# Reading a nanobody interface with a PhoU domain-containing protein

The target, from a PhoU domain-containing protein of Dictyobacter: MAGSQVAVLRQQIESICFSMNRGLSGLASGTARHTFIVHKHMELQSAQEQLAHVIGDEKSIVTMCEIYERSVVDG

The starting binder, a nanobody (VHH): DVQLVESGGGLVQPGGSLRLSCAASGDLSSFNGMGWYRQAPGKQRELVATILLRVLKEYADSVKGRFTISRDNAKNTVYLQMNSLRPEDTAVYYCNAVKRPSPTDYEDYWGQGTLVTVSS

Co-folded model of the target and the binder:
């Protein structure tokens, strides 16, 4: 059960990071870009907080960082 | 009430360095994201760097490798280290902080800006 929760949450974080990368390349500038960034940061934080409830704060942040680095580099 | 105060701007020659500081009122741990934006004359405000959850850093392509964002929770301060400055980095630099009072809401805070001029 816990392992399945972790896998789902990791996939959510991956999806959020991927959409951040894609969305930023499509936005023109200014306010729309900032609003998009803020909303994606909120989504990412929510997923990280849920993961933290399962694997703890430190591990959840490390996991998010690892996923983010892979998503940014691979995208 | 949240206040963001930028400092560290000034006139610098191309190739030089500056360190911007953004001091926040209150506890930095209450801010979910912080970042730096800039606005050059005749242009819209653009992202320079952000830091989410104290760890995730993102940079504009034009500053990657030259600028570094960092956060000092003990001093309630976010920094932007700017190296290898170019004339095109000339702009007013704004600190931004975001609070999330609920899962669906955010509060957006901006400083007054600090001018960076890169010119010989």
């Amino acid at each position: 059960m816990a392992g399945s929760q972790v896998a789902v949450l990791r996939q959510q974080i991956e999806s959020i990071c991927f959409s951040m990368n894609r969305g930023l390349s499509g936005l023109a500038s200014g306010t729309a870009r900032h609003t998009f960034i803020v909303h994606k940061h909120m989504e990412l934080q929510s997923a990280q907080e849920q993961l933290a409830h399962v694997i703890g704060d430190e591990k959840s942040i490390v996991t998010m960082c690892e996923i983010y680095e892979r998503s940014v580099v691979d995208g | 009430d949240v206040q963001l105060v930028e400092s560290g701007g000034g006139l610098v020659q191309p190739g030089g360095s500056l360190r911007l500081s953004c001091a926040a009122s209150g506890d930095l741990s209450s801010f979910n994201g912080m970042g730096w934006y800039r606005q050059a004359p005749g242009k819209q405000r653009e992202l320079v760097a952000t830091i989410l959850l104290r760890v995730l850093k993102e940079y504009a392509d034009s500053v990657k490798g030259r600028f570094t964002i960092s956060r000092d929770n003990a001093k309630n301060t976010v920094y932007l280290q700017m190296n290898s400055l170019r004339p095109e980095d000339t702009a007013v630099y704004y600190c931004n902080a975001v609070k999330r009072p609920s899962p669906t809401d955010y509060e957006d805070y901006w400083g007054q800006g600090t001018l960076v001029t890169v010119s010989s």

The site is mostly helical. Target His34 and Ser29 meet the binder's framework, while target Val38, Met42 and Glu49 meet its CDR3 loop. The binder's CDR2 lies across a largely nonpolar stretch that includes target Leu24, Leu44, Ile61, Met64 and Tyr68.

Nothing here is measured: every structure and every outcome is a computed prediction. Residues are numbered sequentially along each chain, not by an antibody scheme. All mutations are in the binder, and each mutant is compared with the parent sequence, the best design up to that point.

## Asn96→His + Asp108→Gly

Q: Is predicted binding worse or better with Asn96→His + Asp108→Gly?

A: Worse. Both CDR3 residues sit by target His34: Asn96 grazes it, and Asp108 packs against it and forms a hydrogen bond. The mutant has no reliable pose, so its contacts cannot be read. Glycine cannot supply that side-chain bond and histidine adds bulk, but either mutation could be responsible.

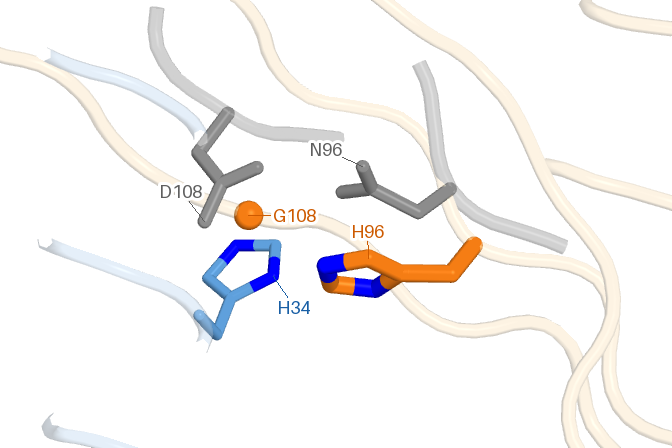
Asp108→Gly + Asn96→His near target His34, with old side chains in gray, new ones in orange and target residues in blue. Throughout, dashed lines are the polar contacts of just the one model drawn; the text counts only contacts that most of the models share.

## Asn96→Arg

Q: Is it true that Asn96→Arg would leave binding unaffected?

A: No, binding is predicted to drop. The pose again becomes uncertain, this time from a single mutation. Although Asn96 only brushes target His34, a long, positively charged side chain may be hard to fit beside it.

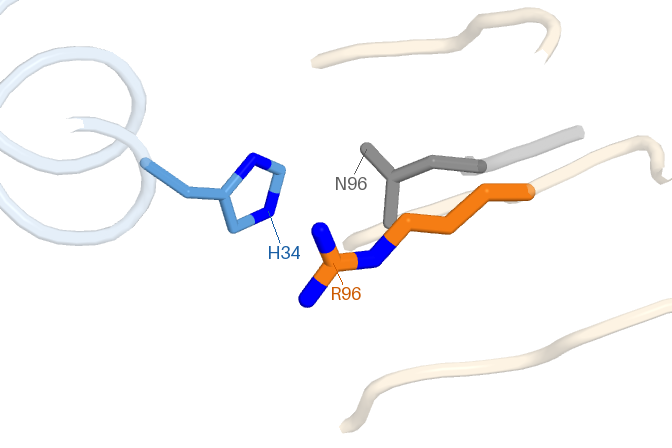
Asn96→Arg beside target His34.

## Met34→Leu + Glu58→Met

Q: Is Met34→Leu + Glu58→Met positive, negative or null for predicted affinity?

A: Null, most likely. Binder position 34, in CDR1, makes no lasting contact either way. In CDR2, Glu58 packs against target Leu24, and Met58 extends this to Met20 and Tyr68. However, binder Arg100 loses its salt bridge to target Glu49, and binder Asn32 its packing on Gln45. Gains and losses may cancel, and the parent sequence stays.

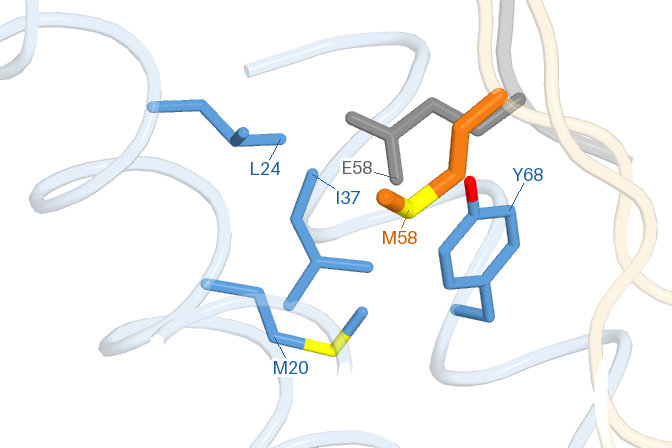
Glu58→Met with target Met20, Leu24, Ile37 and Tyr68.

## Glu58→Met + Pro101→Leu

Q: Does binding survive Glu58→Met + Pro101→Leu intact?

A: Yes, and it is predicted to improve. Met58 keeps the glutamate's contact with target Leu24 and adds Ile37 and Val72, nonpolar neighbours that plausibly suit an uncharged chain. Position 101 in CDR3 has no steady contact before or after, though adjacent Arg100 gains a hydrogen bond to target Ser46. Neither mutation can take the credit alone, and both enter the parent sequence.

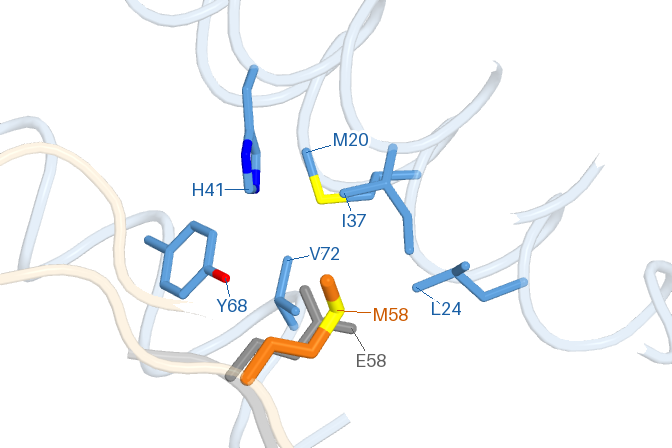
Glu58→Met with target Met20, Leu24, Ile37, His41, Tyr68 and Val72.

## Gly33→Met

Q: Which is expected to bind more tightly, the Gly33→Met mutant or the parent sequence?

A: Neither; they look equivalent. Gly33 in CDR1 has no steady contact, whereas methionine reaches target Ile37, Val38 and His41. Other contacts shift too: binder Thr50 gains a hydrogen bond to target His41, while Met58 leaves target Val72 and Arg100 loses its bond to Ser46. The added packing brings no clear benefit here, and the mutation is not kept.

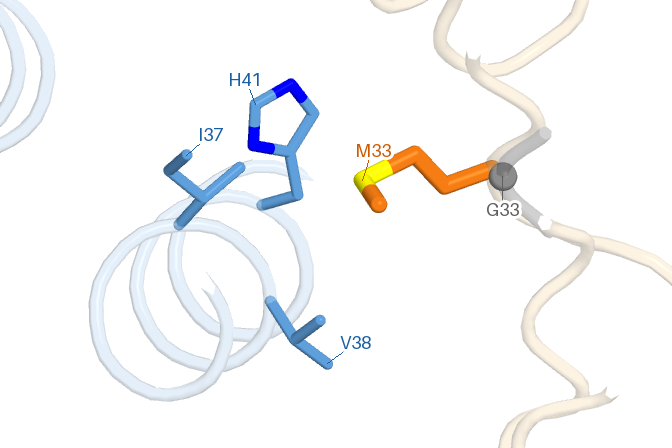
Gly33→Met with target Ile37, Val38 and His41.

## Met58→Phe + Tyr106→Gln

Q: Does Met58→Phe + Tyr106→Gln do anything to binding at all?

A: Not really; it is predicted to be neutral. Phe58 holds on to target Leu24 and Val72 but not Ile37. In CDR3, Gln106 packs against target Val38 and Met42 just as tyrosine does, suggesting that a ring is not essential there. The parent sequence is unchanged.

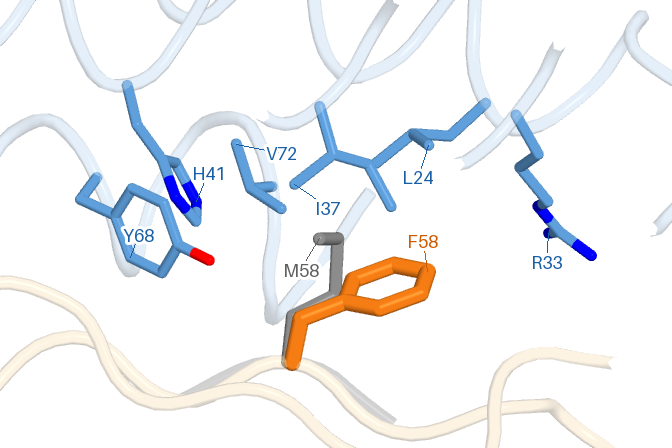
Met58→Phe with target Leu24, Arg33, Ile37, His41, Tyr68 and Val72.

## Asn32→Gly

Q: Is modelled binding worse or better with Asn32→Gly?

A: Neither; it is about the same. Asn32 in CDR1 packs against target Gln45 and hydrogen-bonds to it, while glycine scarcely reaches it. A bond between polar groups may be worth little when water can take its place. The parent sequence keeps Asn32.

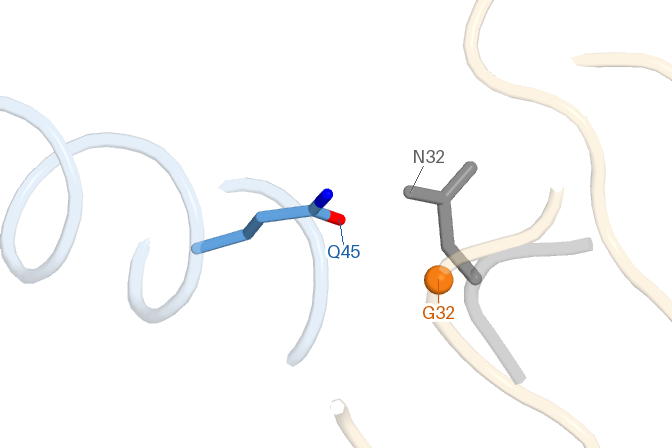
Asn32→Gly beside target Gln45.

## Asp105→Ser

Q: Would Asp105→Ser leave binding unaffected?

A: Yes, essentially unaffected in the prediction. Aspartate and serine at this CDR3 position both merely skim target Met42, and no other contact changes. The negative charge seems to contribute little, and the parent sequence stands.

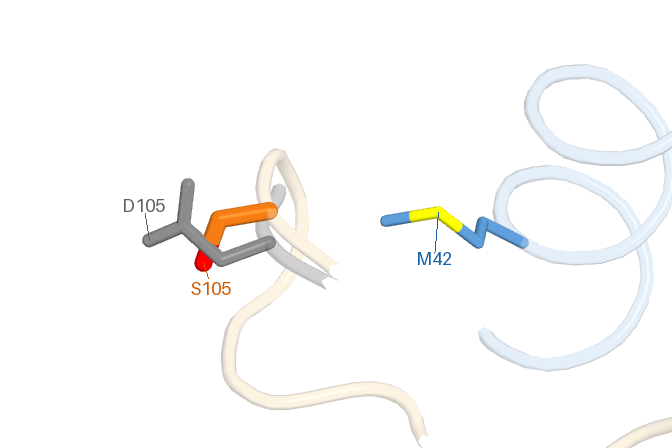
Asp105→Ser beside target Met42.

## Leu56→Ser + Asn96→Pro

Q: How should we rate Leu56→Ser + Asn96→Pro for predicted affinity: positive, negative or null?

A: Strongly negative, most likely. Leu56 in CDR2 nestles against target Met64, Cys65 and Tyr68, and Asn96 lies at the edge of target His34. The mutant yields no dependable pose. Serine gives up nonpolar surface and proline may distort the backbone at the base of CDR3, but their effects cannot be separated.

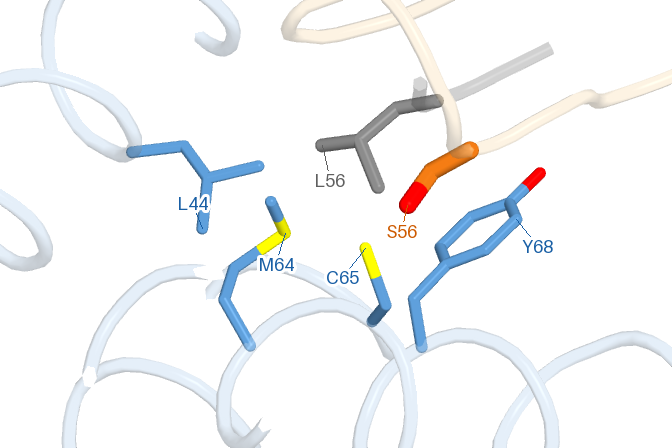
Leu56→Ser with target Leu44, Met64, Cys65 and Tyr68.

## Asp108→Ile

Q: Does binding come through Asp108→Ile intact?

A: No, it is predicted to weaken sharply. Isoleucine still packs against target His34, but the aspartate's hydrogen bond is gone, and binder Met58 also slips off target Val72. The histidine appears to need a polar partner here, for which packing is no substitute.

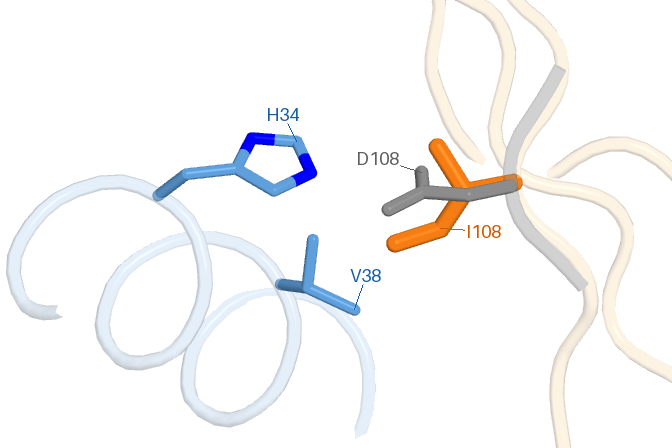
Asp108→Ile with target His34 and Val38.

## Leu53→Val

Q: Compare the Leu53→Val mutant with the parent sequence: which is predicted to bind more tightly?

A: The mutant. In the parent, Leu53 of CDR2 rests on target Gln45 and Met64. Valine keeps these, adds Leu44 and Gln48, and hydrogen-bonds through its backbone to target His41. Binder Asn32 also gains a backbone bond to His41, and Leu52 reaches target Met20, although the contacts with Val72 and Ser46 lapse. The shorter side chain probably lets the loop settle closer. Val53 joins the parent sequence.

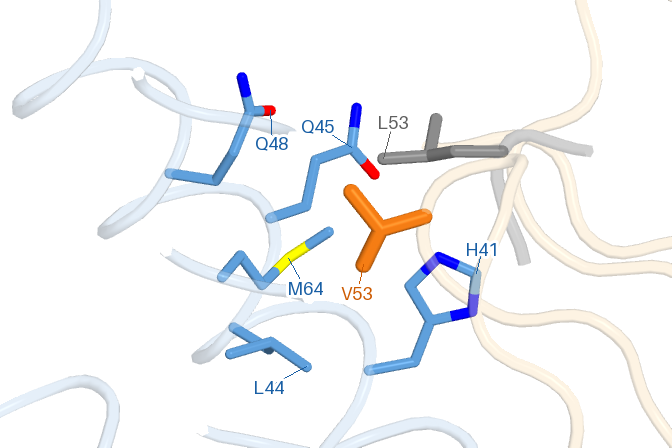
Leu53→Val with target His41, Leu44, Gln45, Gln48 and Met64.

## Leu52→Asp

Q: Does Leu52→Asp have any effect on binding?

A: Yes, a large predicted weakening. Leu52 in CDR2 packs against target Met20 and His41, whereas aspartate hardly meets His41 and leaves Met20. Binder Asn32 loses its backbone bond to His41, and new packing by Arg54 does not compensate. A short, charged group probably fits poorly where leucine covers nonpolar surface.

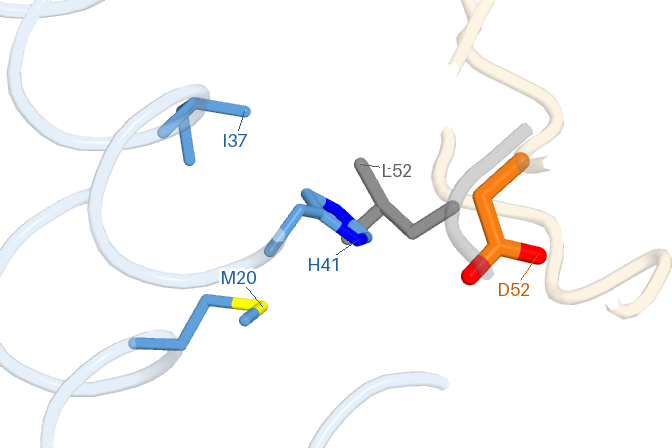
Leu52→Asp with target Met20, Ile37 and His41.

## Asp108→Phe

Q: Is binding expected to be worse or better with Asp108→Phe?

A: Much worse. No trustworthy pose emerges, so we cannot say where the ring goes. Like isoleucine, phenylalanine cannot reproduce the aspartate's hydrogen bond to target His34, which supports the inference that this bond matters.

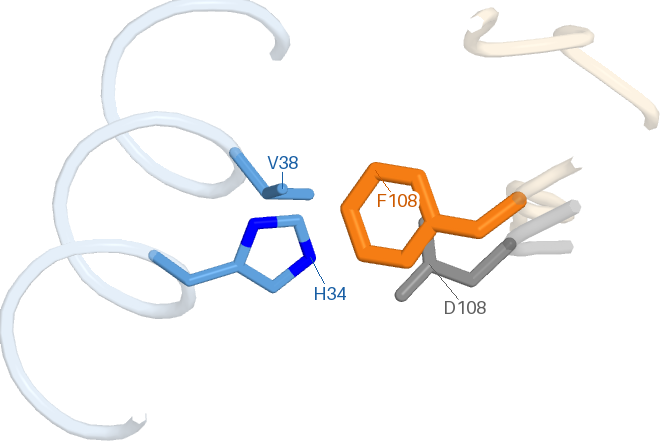
Asp108→Phe with target His34 and Val38.

## Val53→Asp + Arg100→Asn

Q: Is it true that Val53→Asp + Arg100→Asn would make no difference to binding?

A: No, predicted binding falls. Asp53 keeps none of valine's steady contacts, including the backbone bond to target His41, and neighbouring Leu52 and Val55 lose packing too. Asn100 trades arginine's salt bridge with target Glu49, and its packing on Met42 and Gln45, for a hydrogen bond to Gln45. Either loss could explain the result.

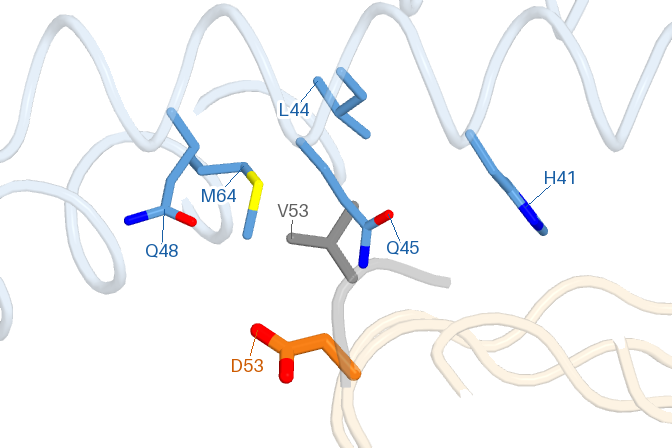
Val53→Asp with target His41, Leu44, Gln45, Gln48 and Met64.

## Gly33→Thr + Asp105→Leu

Q: Is Gly33→Thr + Asp105→Leu positive, negative or null for modelled affinity?

A: Negative, most likely. Where glycine now just grazes target His41, Thr33 packs against it and forms a hydrogen bond, but the backbone bonds from binder Asn32 and Val53 to that histidine disappear. Leu105, like aspartate, only skims target Met42. Threonine may be displacing more useful interactions, though the leucine cannot be cleared of blame.

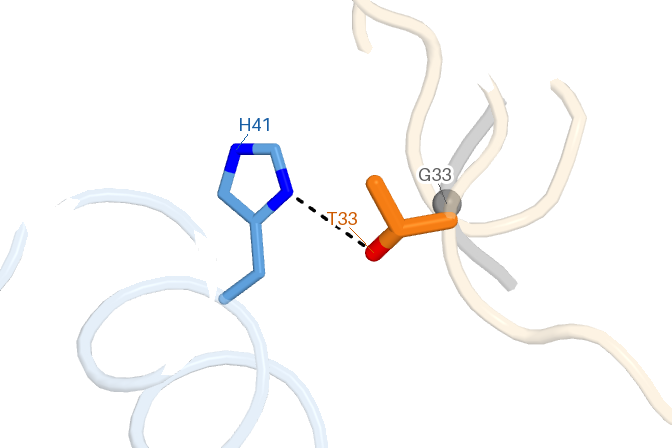
Gly33→Thr beside target His41.

## Leu56→Trp

Q: Does binding survive Leu56→Trp intact?

A: No, the prediction is far weaker. Tryptophan keeps target Tyr68 and reaches Leu44, but gives up leucine's contacts with Met64 and Cys65. Next door, binder Val55 loses target Ile61. Both side chains are hydrophobic, so the likely problem is the size and shape of the ring.

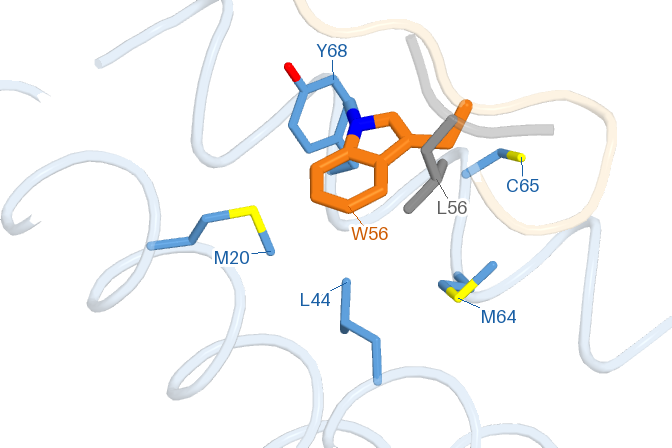
Leu56→Trp with target Met20, Leu44, Met64, Cys65 and Tyr68.

## Gly33→Met alongside Val53

Q: With Val53 in place, which is expected to bind more tightly, the Gly33→Met mutant or the parent sequence?

A: The mutant, by a wide margin. Methionine replaces glycine's glancing contact with packing on target Ile37, Val38 and His41. Binder Arg54 gains a hydrogen bond to target Gln48 and Met58 regains Ile37, while Asn32 loses its hydrogen bonds and Leu47 leaves Ile37.

This mutation is neutral with Leu53, and the two parents differ only at that position. Perhaps valine seats the binder so that methionine fits better, but Met33 touches the same residues in both, so the contacts leave the reason open. Met33 enters the parent sequence.

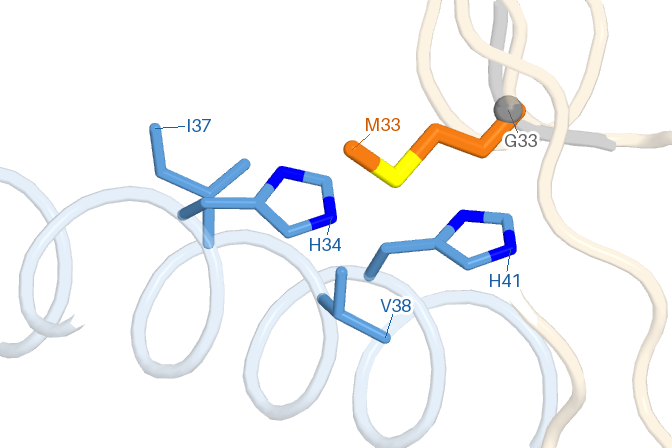
Gly33→Met with target His34, Ile37, Val38 and His41.

## Asn32→Gly alongside Met33 and Val53

Q: In this parent sequence, does Asn32→Gly do anything to binding?

A: Not really; the prediction is neutral again. Asn32 now only packs against target Gln45, and glycine exchanges that for a faint touch on His41. Binder Arg54 also drifts off target Ile61. The asparagine side chain looks dispensable, but removing it gains nothing, so it stays.

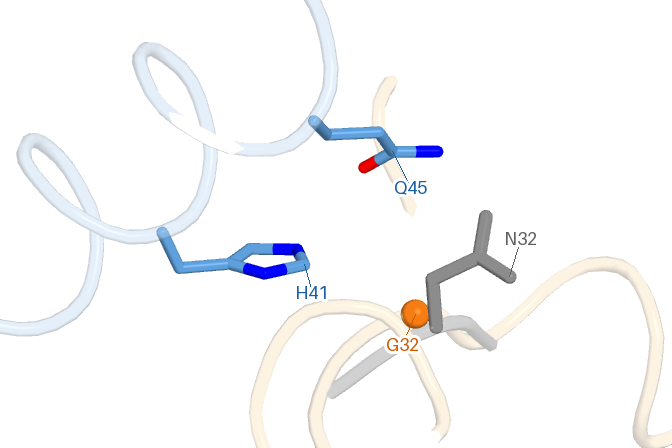
Asn32→Gly with target His41 and Gln45.

## Asn32→Gln + Arg54→Leu

Q: Is predicted binding worse or better with Asn32→Gln + Arg54→Leu?

A: Far worse. Gln32 packs against target Gln45 as asparagine does. Arg54 in CDR2 offers a hydrogen bond to target Gln48, a salt bridge to Asp57 and packing on Ile61, whereas Leu54 makes no lasting contact. Binder Val53 also loses its backbone bond to target His41. Losing arginine is the likelier cause, though neither mutation is tested alone.

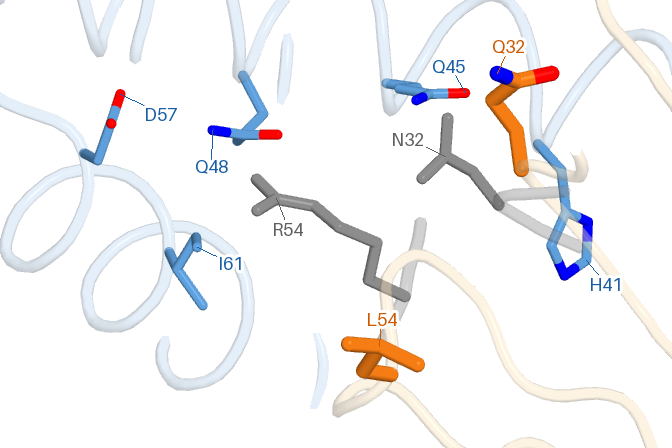
Arg54→Leu + Asn32→Gln with target His41, Gln45, Gln48, Asp57 and Ile61.

## The resulting design

The best design overall carries Gly33→Met + Leu53→Val + Glu58→Met + Pro101→Leu. It is predicted to bind far better than the starting nanobody, with a confidently modelled interface.

Its sequence is: DVQLVESGGGLVQPGGSLRLSCAASGDLSSFNMMGWYRQAPGKQRELVATILVRVLKMYADSVKGRFTISRDNAKNTVYLQMNSLRPEDTAVYYCNAVKRLSPTDYEDYWGQGTLVTVSS

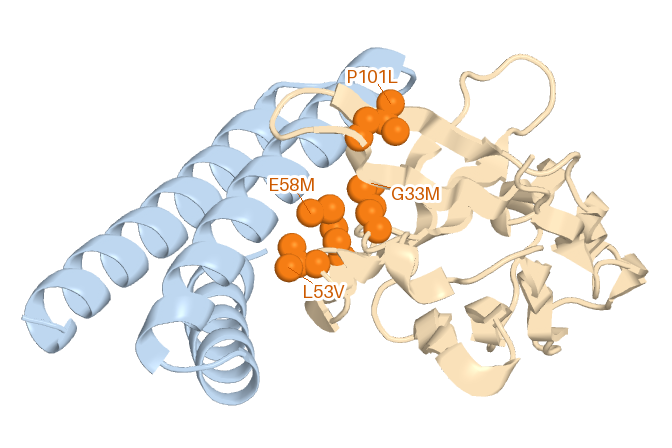
The whole final complex, with the target in pale blue, the binder in pale orange and side chains that differ from the start as orange spheres.

## What this target wants from a binder

The predictions favor a CDR2 with well-fitted nonpolar side chains: Leu52 against target Met20, the compact Val53 against Leu44 and Met64, and Leu56 against Met64, Cys65 and Tyr68. With Val53 present, they strongly favor Met33 over target Ile37, Val38 and His41. Met58 suits the patch around target Leu24, although its benefit is never separated from that of Leu101.

Among polar contacts, the clearest preference is for binder Asp108, hydrogen-bonded to target His34, with Asn96 left unchanged nearby. Binder Arg54 facing target Asp57, and Arg100 facing Glu49, also look worth keeping, on the weaker evidence of paired mutations. Binder positions 32, 105 and 106 appear more forgiving.

The predictions argue against nonpolar replacements at binder position 108, arginine at 96, tryptophan at 56, and aspartate at 52 or, less certainly, 53. They favor side chains that fit together with their neighbours over those that simply add contacts.